Client: My target is the IIB component of a bacterial galactitol-specific phosphotransferase enzyme, and I have a 65-residue minibinder for it.

Target sequence: MKTYKILVSCGSGIATSTVIANRVKKLCEDNEIDVSIKQVKIVEVEKLAPDYDLIVSSTRVPNTVKTPSIFAISYLTGVNQEATDKEVVSKLKHIVEK

Starting binder: SSFREREFELVYRRGKRILRKARRGEPWSKYEAAAVVKDFAWNPADNPKGMKLVEELIAAIRAAQ

The predicted pose of the binder on its target:
Amino acid sequence: MKTYKILVSCGSGIATSTVIANRVKKLCEDNEIDVSIKQVKIVEVEKLAPDYDLIVSSTRVPNTVKTPSIFAISYLTGVNQEATDKEVVSKLKHIVEK
Amino acid sequence: SSFREREFELVYRRGKRILRKARRGEPWSKYEAAAVVKDFAWNPADNPKGMKLVEELIAAIRAAQ
């Protein structure tokens, strides 16, 4: 089975990407999607993005990045997490079906 | 100062007020705090003052949950 590559990123002053990575990993496990997650700072995303299938970030990903991305600040605040879960699962299923 | 700088200052002061209330045990809204966090996380990624406030507000929100 194919392993999908996910970038998880946070803002330059926040070392909180592990919270996001753990939630994404749980969602992928629950949906039987094999993933490889790399945690990076937002400044590294632009150069790495072409090699990845999805970006999940606590900050805005630059518009120059073509890889699908999700703004996941809700995982850090704990406010409206369910909406972000639905976005992640929806984008992952779309990517899997390509 | 530019228009964007004035917007930054207004949101920043709102966030500082919320954080002050949280630290004093005064009533505050987690939803308002989350909105401030969202605004900074979306817009001013390169501003160290804003990012420090985001970290502090997130910690306050999570402690209150």
């Amino acid at each position: 089975m194919k392993t999908y590559k996910i970038l998880v990123s946070c803002g330059s002053g926040i070392a909180t990407s592990t919270v996001i990575a753990n939630r994404v990993k749980k969602l992928c496990e629950d949906n039987e999607i094999d993933v490889s997650i790399k945690q990076v700072k937002i400044v590294e995303v632009e150069k790495l993005a072409p090699d990845y299938d999805l970006i999940v970030s606590s900050t805005r990903v630059p518009n120059t990045v073509k890889t699908p991305s999700i703004f996941a600040i809700s995982y850090l605040t704990g406010v409206n997490q369910e909406a972000t879960d639905k976005e992640v699962v929806s984008k992952l299923k779309h990517i899997v079906e390509k | 100062s530019s228009f964007r700088e004035r917007e930054f200052e207004l949101v920043y002061r709102r966030g500082k007020r919320i954080l002050r209330k949280a630290r004093r045990g005064e009533p505050w809204s987690k939803y308002e705090a989350a909105a401030v966090v969202k605004d900074f996380a979306w817009n001013p990624a390169d501003n160290p003052k804003g990012m420090k406030l985001v970290e502090e507000l997130i910690a306050a929100i999570r402690a209150a949950q």

Where is the site?

Consultant: It centres on target F71, in a strand, and the helical I73, L76 and T77, with loop residues R60 and V79 alongside. The binder meets it mainly through its second and third helices. Every structure and effect I describe is computed, not measured. Each variant is compared with the template, the best design so far.

Client: Start with A41D/E55D. Binder A41 sits against target F71 and I73, with a backbone hydrogen bond to R60, while binder E55 touches target I14. Would I regret ordering it?

Consultant: Probably; predicted binding gets worse, and no reliable pose emerges. A charged aspartate may suit that greasy patch poorly, but the substitutions aren't separated.

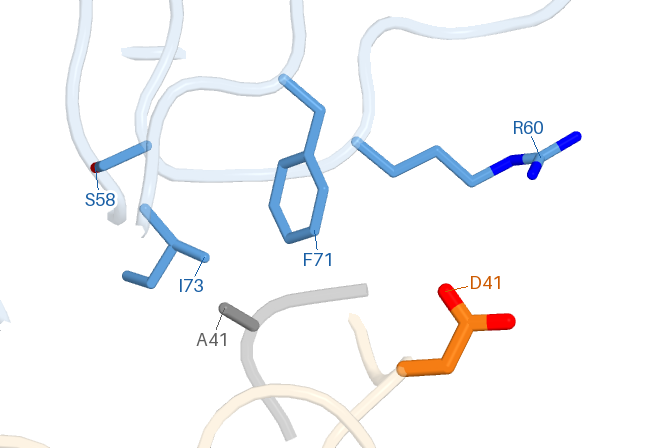
A41D laid onto the earlier pose near target S58, R60, F71 and I73, with the old side chain gray, the new orange and target residues blue. Each close-up shows one of several predicted models, with close polar atoms joined by dashes; the text counts only contacts that most of the models share.

Client: E55V/R62Q also replaces the residue on target I14, along with an arginine that hydrogen-bonds to target L76's backbone. Weaker or stronger?

Consultant: Weaker, by prediction, with the placement uncertain. Shorter glutamine might not reach that backbone, though the valine could also be responsible.

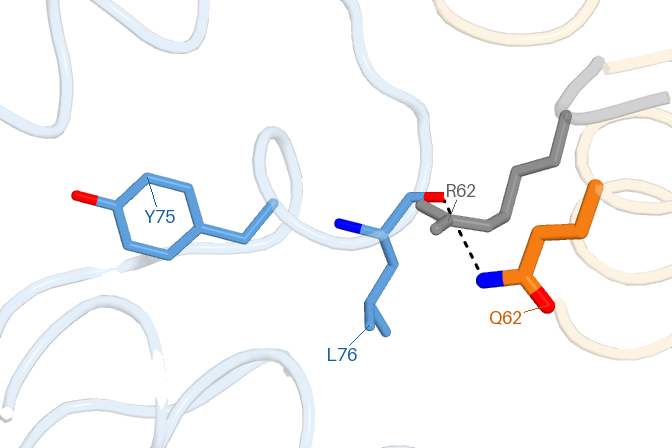
R62Q beside target Y75 and L76.

Client: Binder I61 rests on target T77. How would you characterise the impact of I61L?

Consultant: The modelled bound state is stabilised, and this becomes the template. Leucine still rests on T77; moving the branch away from the backbone may improve the fit or favor the helix.

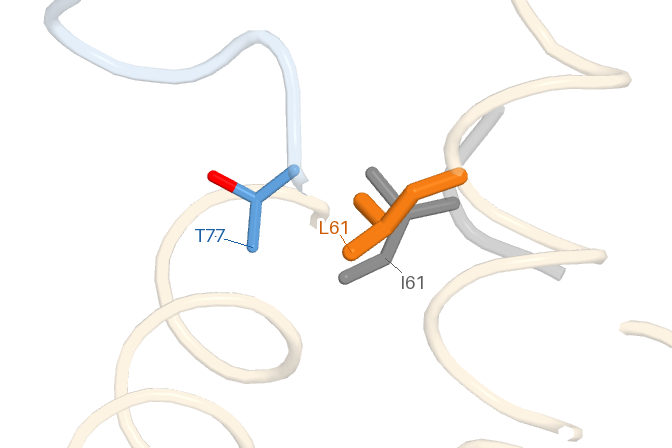
I61L beside target T77.

Client: Binder A45 is in a loop, with no stable target contact. Is A45S something I'd regret?

Consultant: No, it improves predicted binding and is carried forward. Serine makes no stable contact either, so the interface doesn't explain the gain.

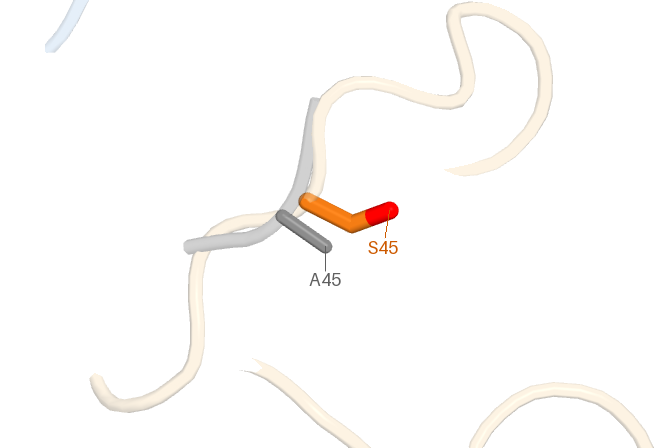
A45S, with no target residue close enough to draw.

Client: Next is A34L/V54W/E55N/I58E. Binder A34 lies against target T77 and V79, and I58 against L76; V54 and E55 currently lack steady contacts. Weaker or stronger?

Consultant: Much weaker in the prediction, with no dependable pose. Charge beside L76 or crowding at binder position 34 could each contribute.

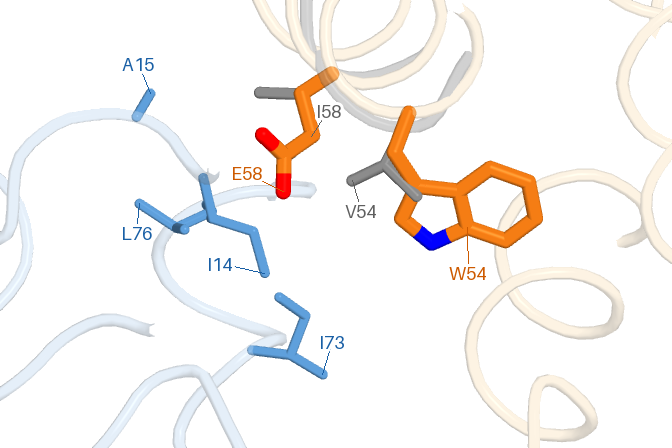
I58E and V54W laid onto the earlier pose near target I14, A15, I73 and L76.

Client: What about K30F/Y31F/A41H/W42I? Binder K30 grazes target V79 and Y31 leans on it. A41 and W42 cover target F71, I73 and R60, with backbone hydrogen bonds to T59 and R60. What happens to the bound state?

Consultant: It is predicted to be greatly destabilised, and its geometry is unresolved. Histidine may crowd alanine's space, while isoleucine lacks tryptophan's broad face, but I can't apportion the loss.

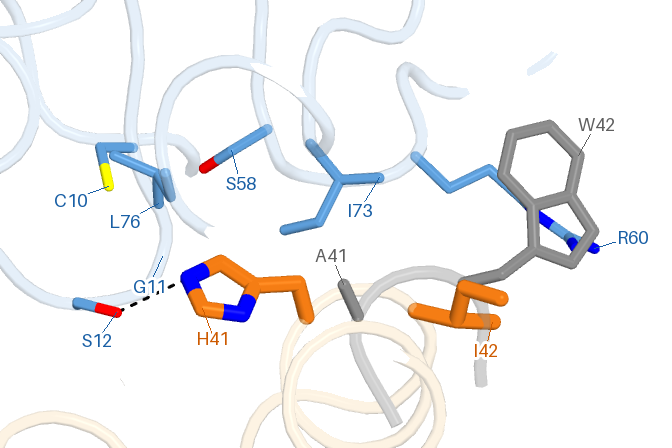
A41H and W42I near target S58, R60, I73 and L76.

Client: Binder E56, in the third helix, has no lasting target contact. Would I regret E56Q?

Consultant: Not really; predicted binding is about unchanged, so the template stays. Glutamine also stays clear of the target, suggesting this charge matters little.

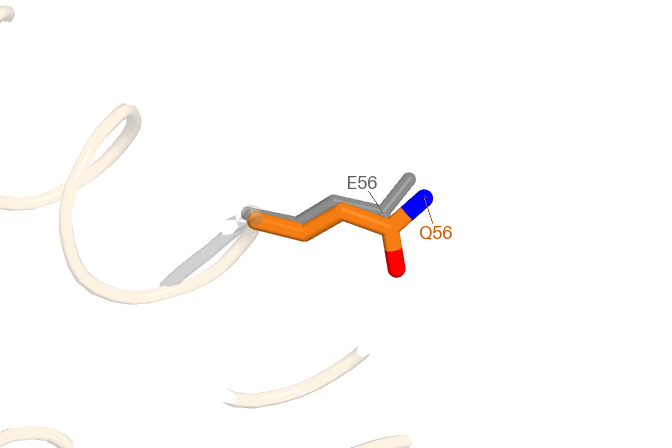
E56Q, with no target residue in drawing range.

Client: Take V37H/E55S/L61T/R62V. Binder V37 meets target I73 and T77, L61 meets T77, R62 brushes V19, Y75 and L76, and E55 has no steady partner. Weaker or stronger?

Consultant: Far weaker, as modelled, and no trustworthy pose remains. Two hydrophobic side chains around T77 become more polar, a plausible cause, though none of the substitutions is isolated.

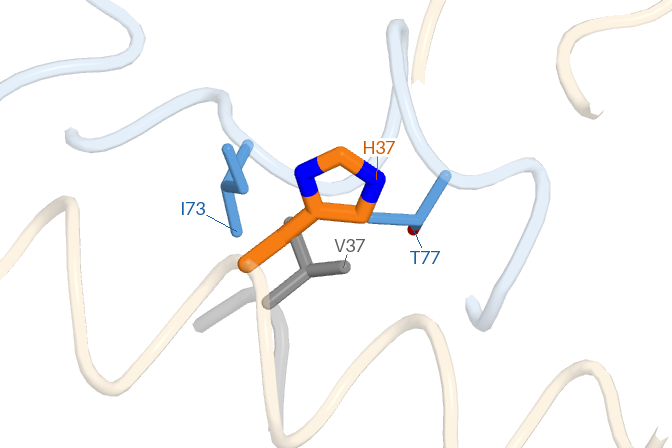
V37H beside target I73 and T77.

Client: In L10R/P44F, binder L10 is in the first helix, without a stable target contact, and loop residue P44 skims target T59. How is the bound state affected?

Consultant: The prediction has it stabilised, so both join the template. Neither new side chain holds a target contact, but binder S45 now meets T59, M51 meets I14, and A41 regains its backbone bond with R60. The loop may settle differently, though either substitution could be responsible.

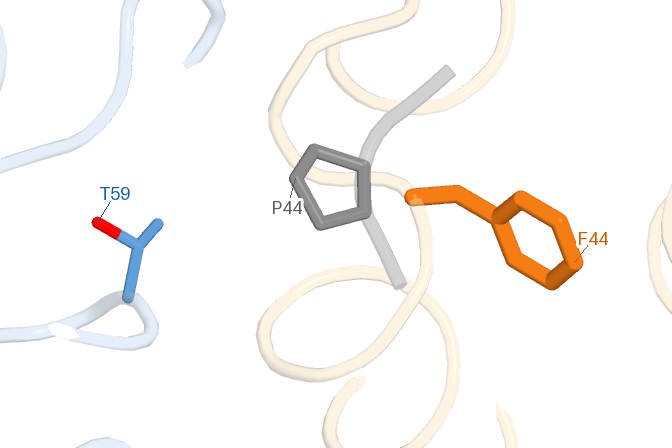
P44F near target T59.

Client: Binder A34 sits on target T77 and V79, and L61 on T77. Would I regret A34V/L61M?

Consultant: Probably; predicted binding gets much worse. Methionine keeps T77, but valine keeps only V79. Binder R62 gains a hydrogen bond to L76's backbone, while Y31 loses V79, V37 loses T77 and K38 loses F71. The bulkier valine may push the second helix away, although methionine isn't cleared.

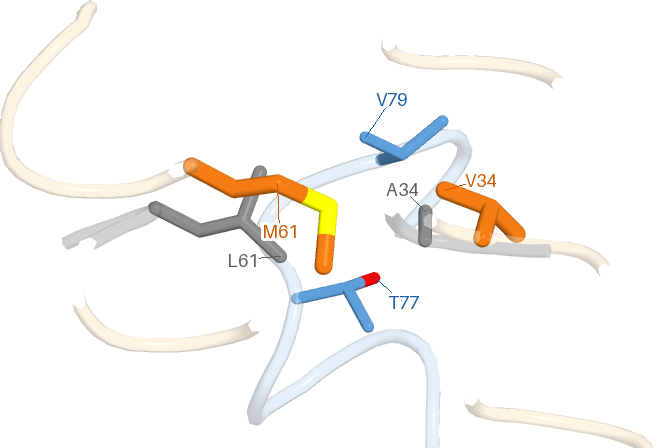
A34V and L61M beside target T77 and V79.

Client: A34Y/K38I changes that same alanine, plus the binder lysine lying across target F71 and I73. Weaker or stronger?

Consultant: Far weaker, computationally. Tyrosine reaches both T77 and V79, but isoleucine only grazes F71 and I73. The R62 bond to L76 appears again, while binder Y31, M51 and E55 lose target V79, I14 and G13, respectively. Bulk at 34 may shift the helix, and isoleucine may lack lysine's reach.

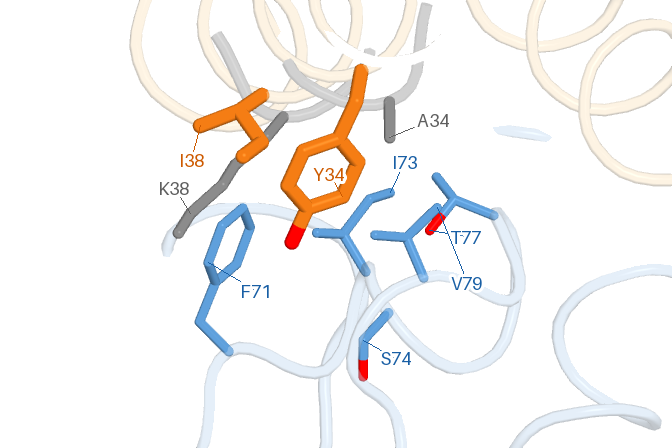
A34Y and K38I among target F71, I73, S74, T77 and V79.

Client: Binder F3, early in the first helix, has no regular target contact. What does F3P do to the bound state?

Consultant: It is essentially unaltered in the model, and the template stands. Proline makes no steady contact, and binder E55 loses G13. A helix's first turn often tolerates proline.

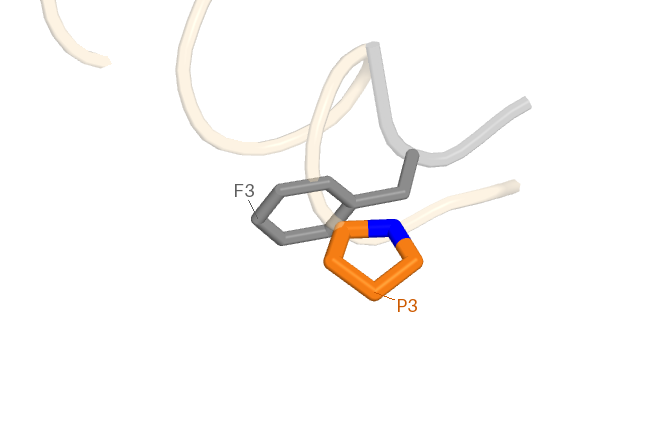
F3P, with no target residue near enough to show.

Client: Binder loop residue D46 also lacks a steady partner on the target. Any regrets with D46E?

Consultant: Not really; expected binding is about the same, and it isn't adopted. Glutamate keeps the charge and finds no partner either.

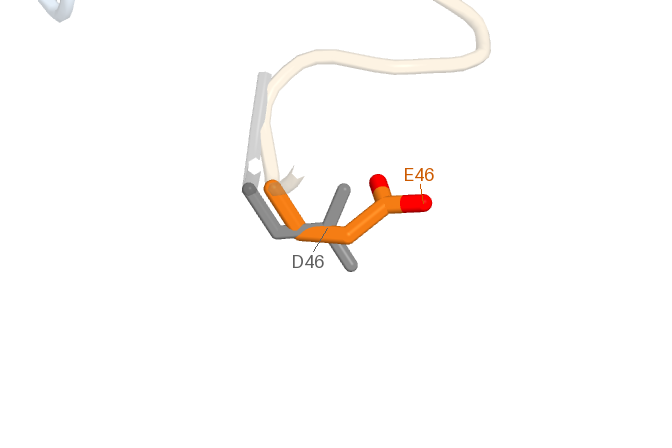
D46E, with no target residue within drawing distance.

Client: And A59V, at a third-helix binder position without stable target contact: weaker or stronger?

Consultant: Neither, by prediction, so the template is unchanged. Valine stays off the target. Binder M51 loses I14, which suggests that contact is dispensable.

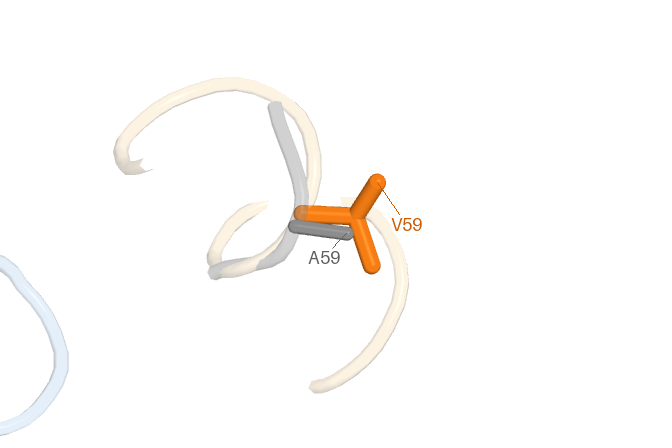
A59V, with no target residue close enough to show.

Client: Consider A41Q/L61H/R62W/Q65M. Binder A41 touches target F71 and I73 and bonds to R60's backbone. L61 rests on T77, R62 skims V19, Y75 and L76, and Q65 hydrogen-bonds to T77's backbone. How does the bound state fare?

Consultant: It is heavily destabilised in the prediction, with no credible pose. Glutamine may overfill position 41, and methionine's side chain can't donate a hydrogen bond, but the individual effects are unknown.

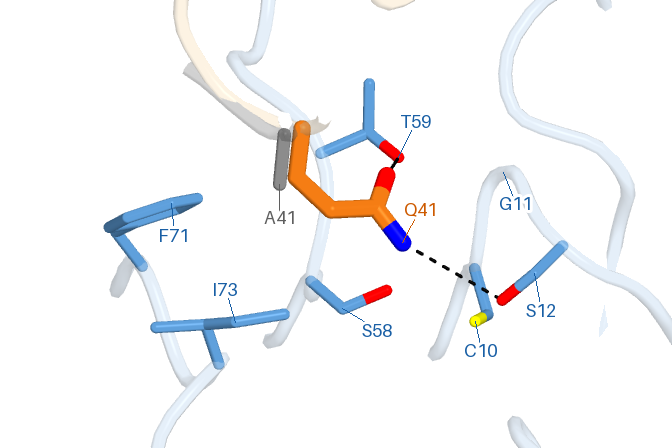
A41Q near target S58, T59, F71 and I73.

Client: Would I regret L61K, replacing just the leucine on target T77?

Consultant: Probably; modelled binding gets worse. Lysine still touches T77, while binder E55 moves from G13 to S12 and M51 loses I14. Leucine's compact, uncharged side chain likely suits this spot better than a flexible, charged one.

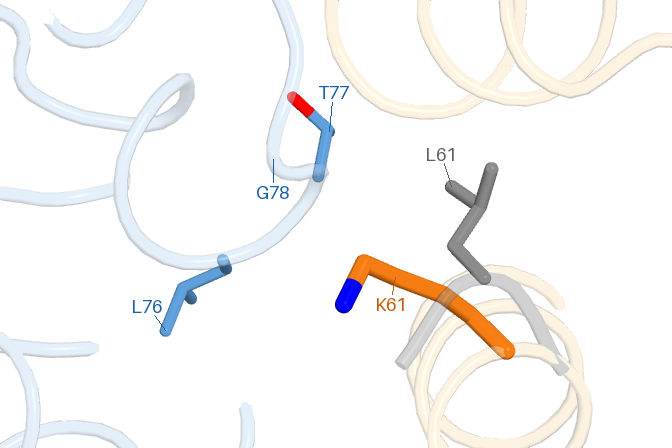
L61K beside target L76, T77 and G78.

Client: In K30L/D39H/E56Q/A59V, binder K30 grazes target V79 and the others have no steady contact. Weaker or stronger?

Consultant: Stronger, as predicted, and it becomes the template. Leucine still only grazes V79, and the others stay off the target. Binder Q65 gains G78, while M51 loses I14 and E55 loses G13. E56Q and A59V were each neutral alone, which points toward K30L, D39H or the combination; the contacts offer no clear explanation.

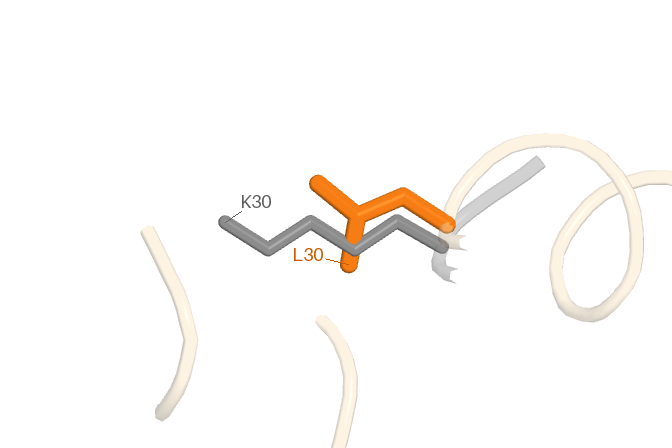
K30L, with no target residue near enough to draw.

Client: Which design is best overall?

Consultant: That last one, carrying L10R/K30L/D39H/P44F/A45S/E56Q/A59V/I61L. Its predicted binding is far better than the starting design's, and its interface is modelled with confidence.

Final binder: SSFREREFERVYRRGKRILRKARRGEPWSLYEAAAVVKHFAWNFSDNPKGMKLVEQLIVALRAAQ

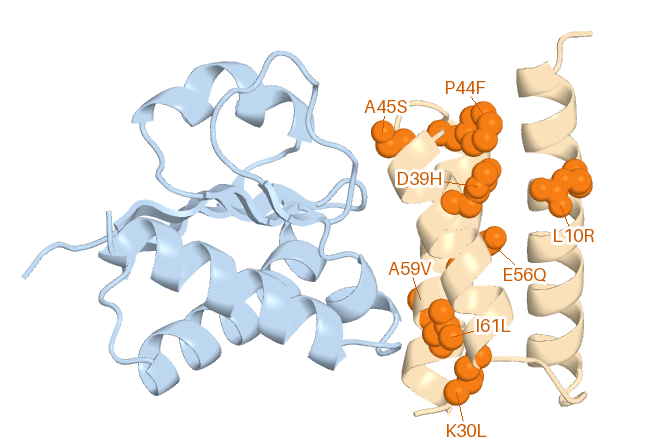
The final complex, with the target pale blue, the binder pale orange and side chains differing from the start as orange spheres.

Client: So what does this target want from a binder?

Consultant: The predictions favor a close-fitting, largely nonpolar face. On the second helix, that means small alanines at 34, against target T77 and V79, and at 41, against F71 and I73 with a backbone bond to R60. Around them, aromatic Y31 covers V79, V37 meets I73 and T77, long K38 spans F71 and I73, and W42 covers R60 and F71.

On the third helix, they favor hydrophobic I58 on target L76 and leucine at 61 on T77. Beyond those, binder R62 and Q65 hydrogen-bond to the backbones of target Y75 and T77. Serine is favored at loop position 45, which ends up against T59, whereas contact with I14 looks optional.

Avoid lysine at 61, and be wary of larger residues at 34 or 41 and polar ones at 37 or 58. The evidence at 61 comes from single substitutions; the other warnings are inferred from combined ones.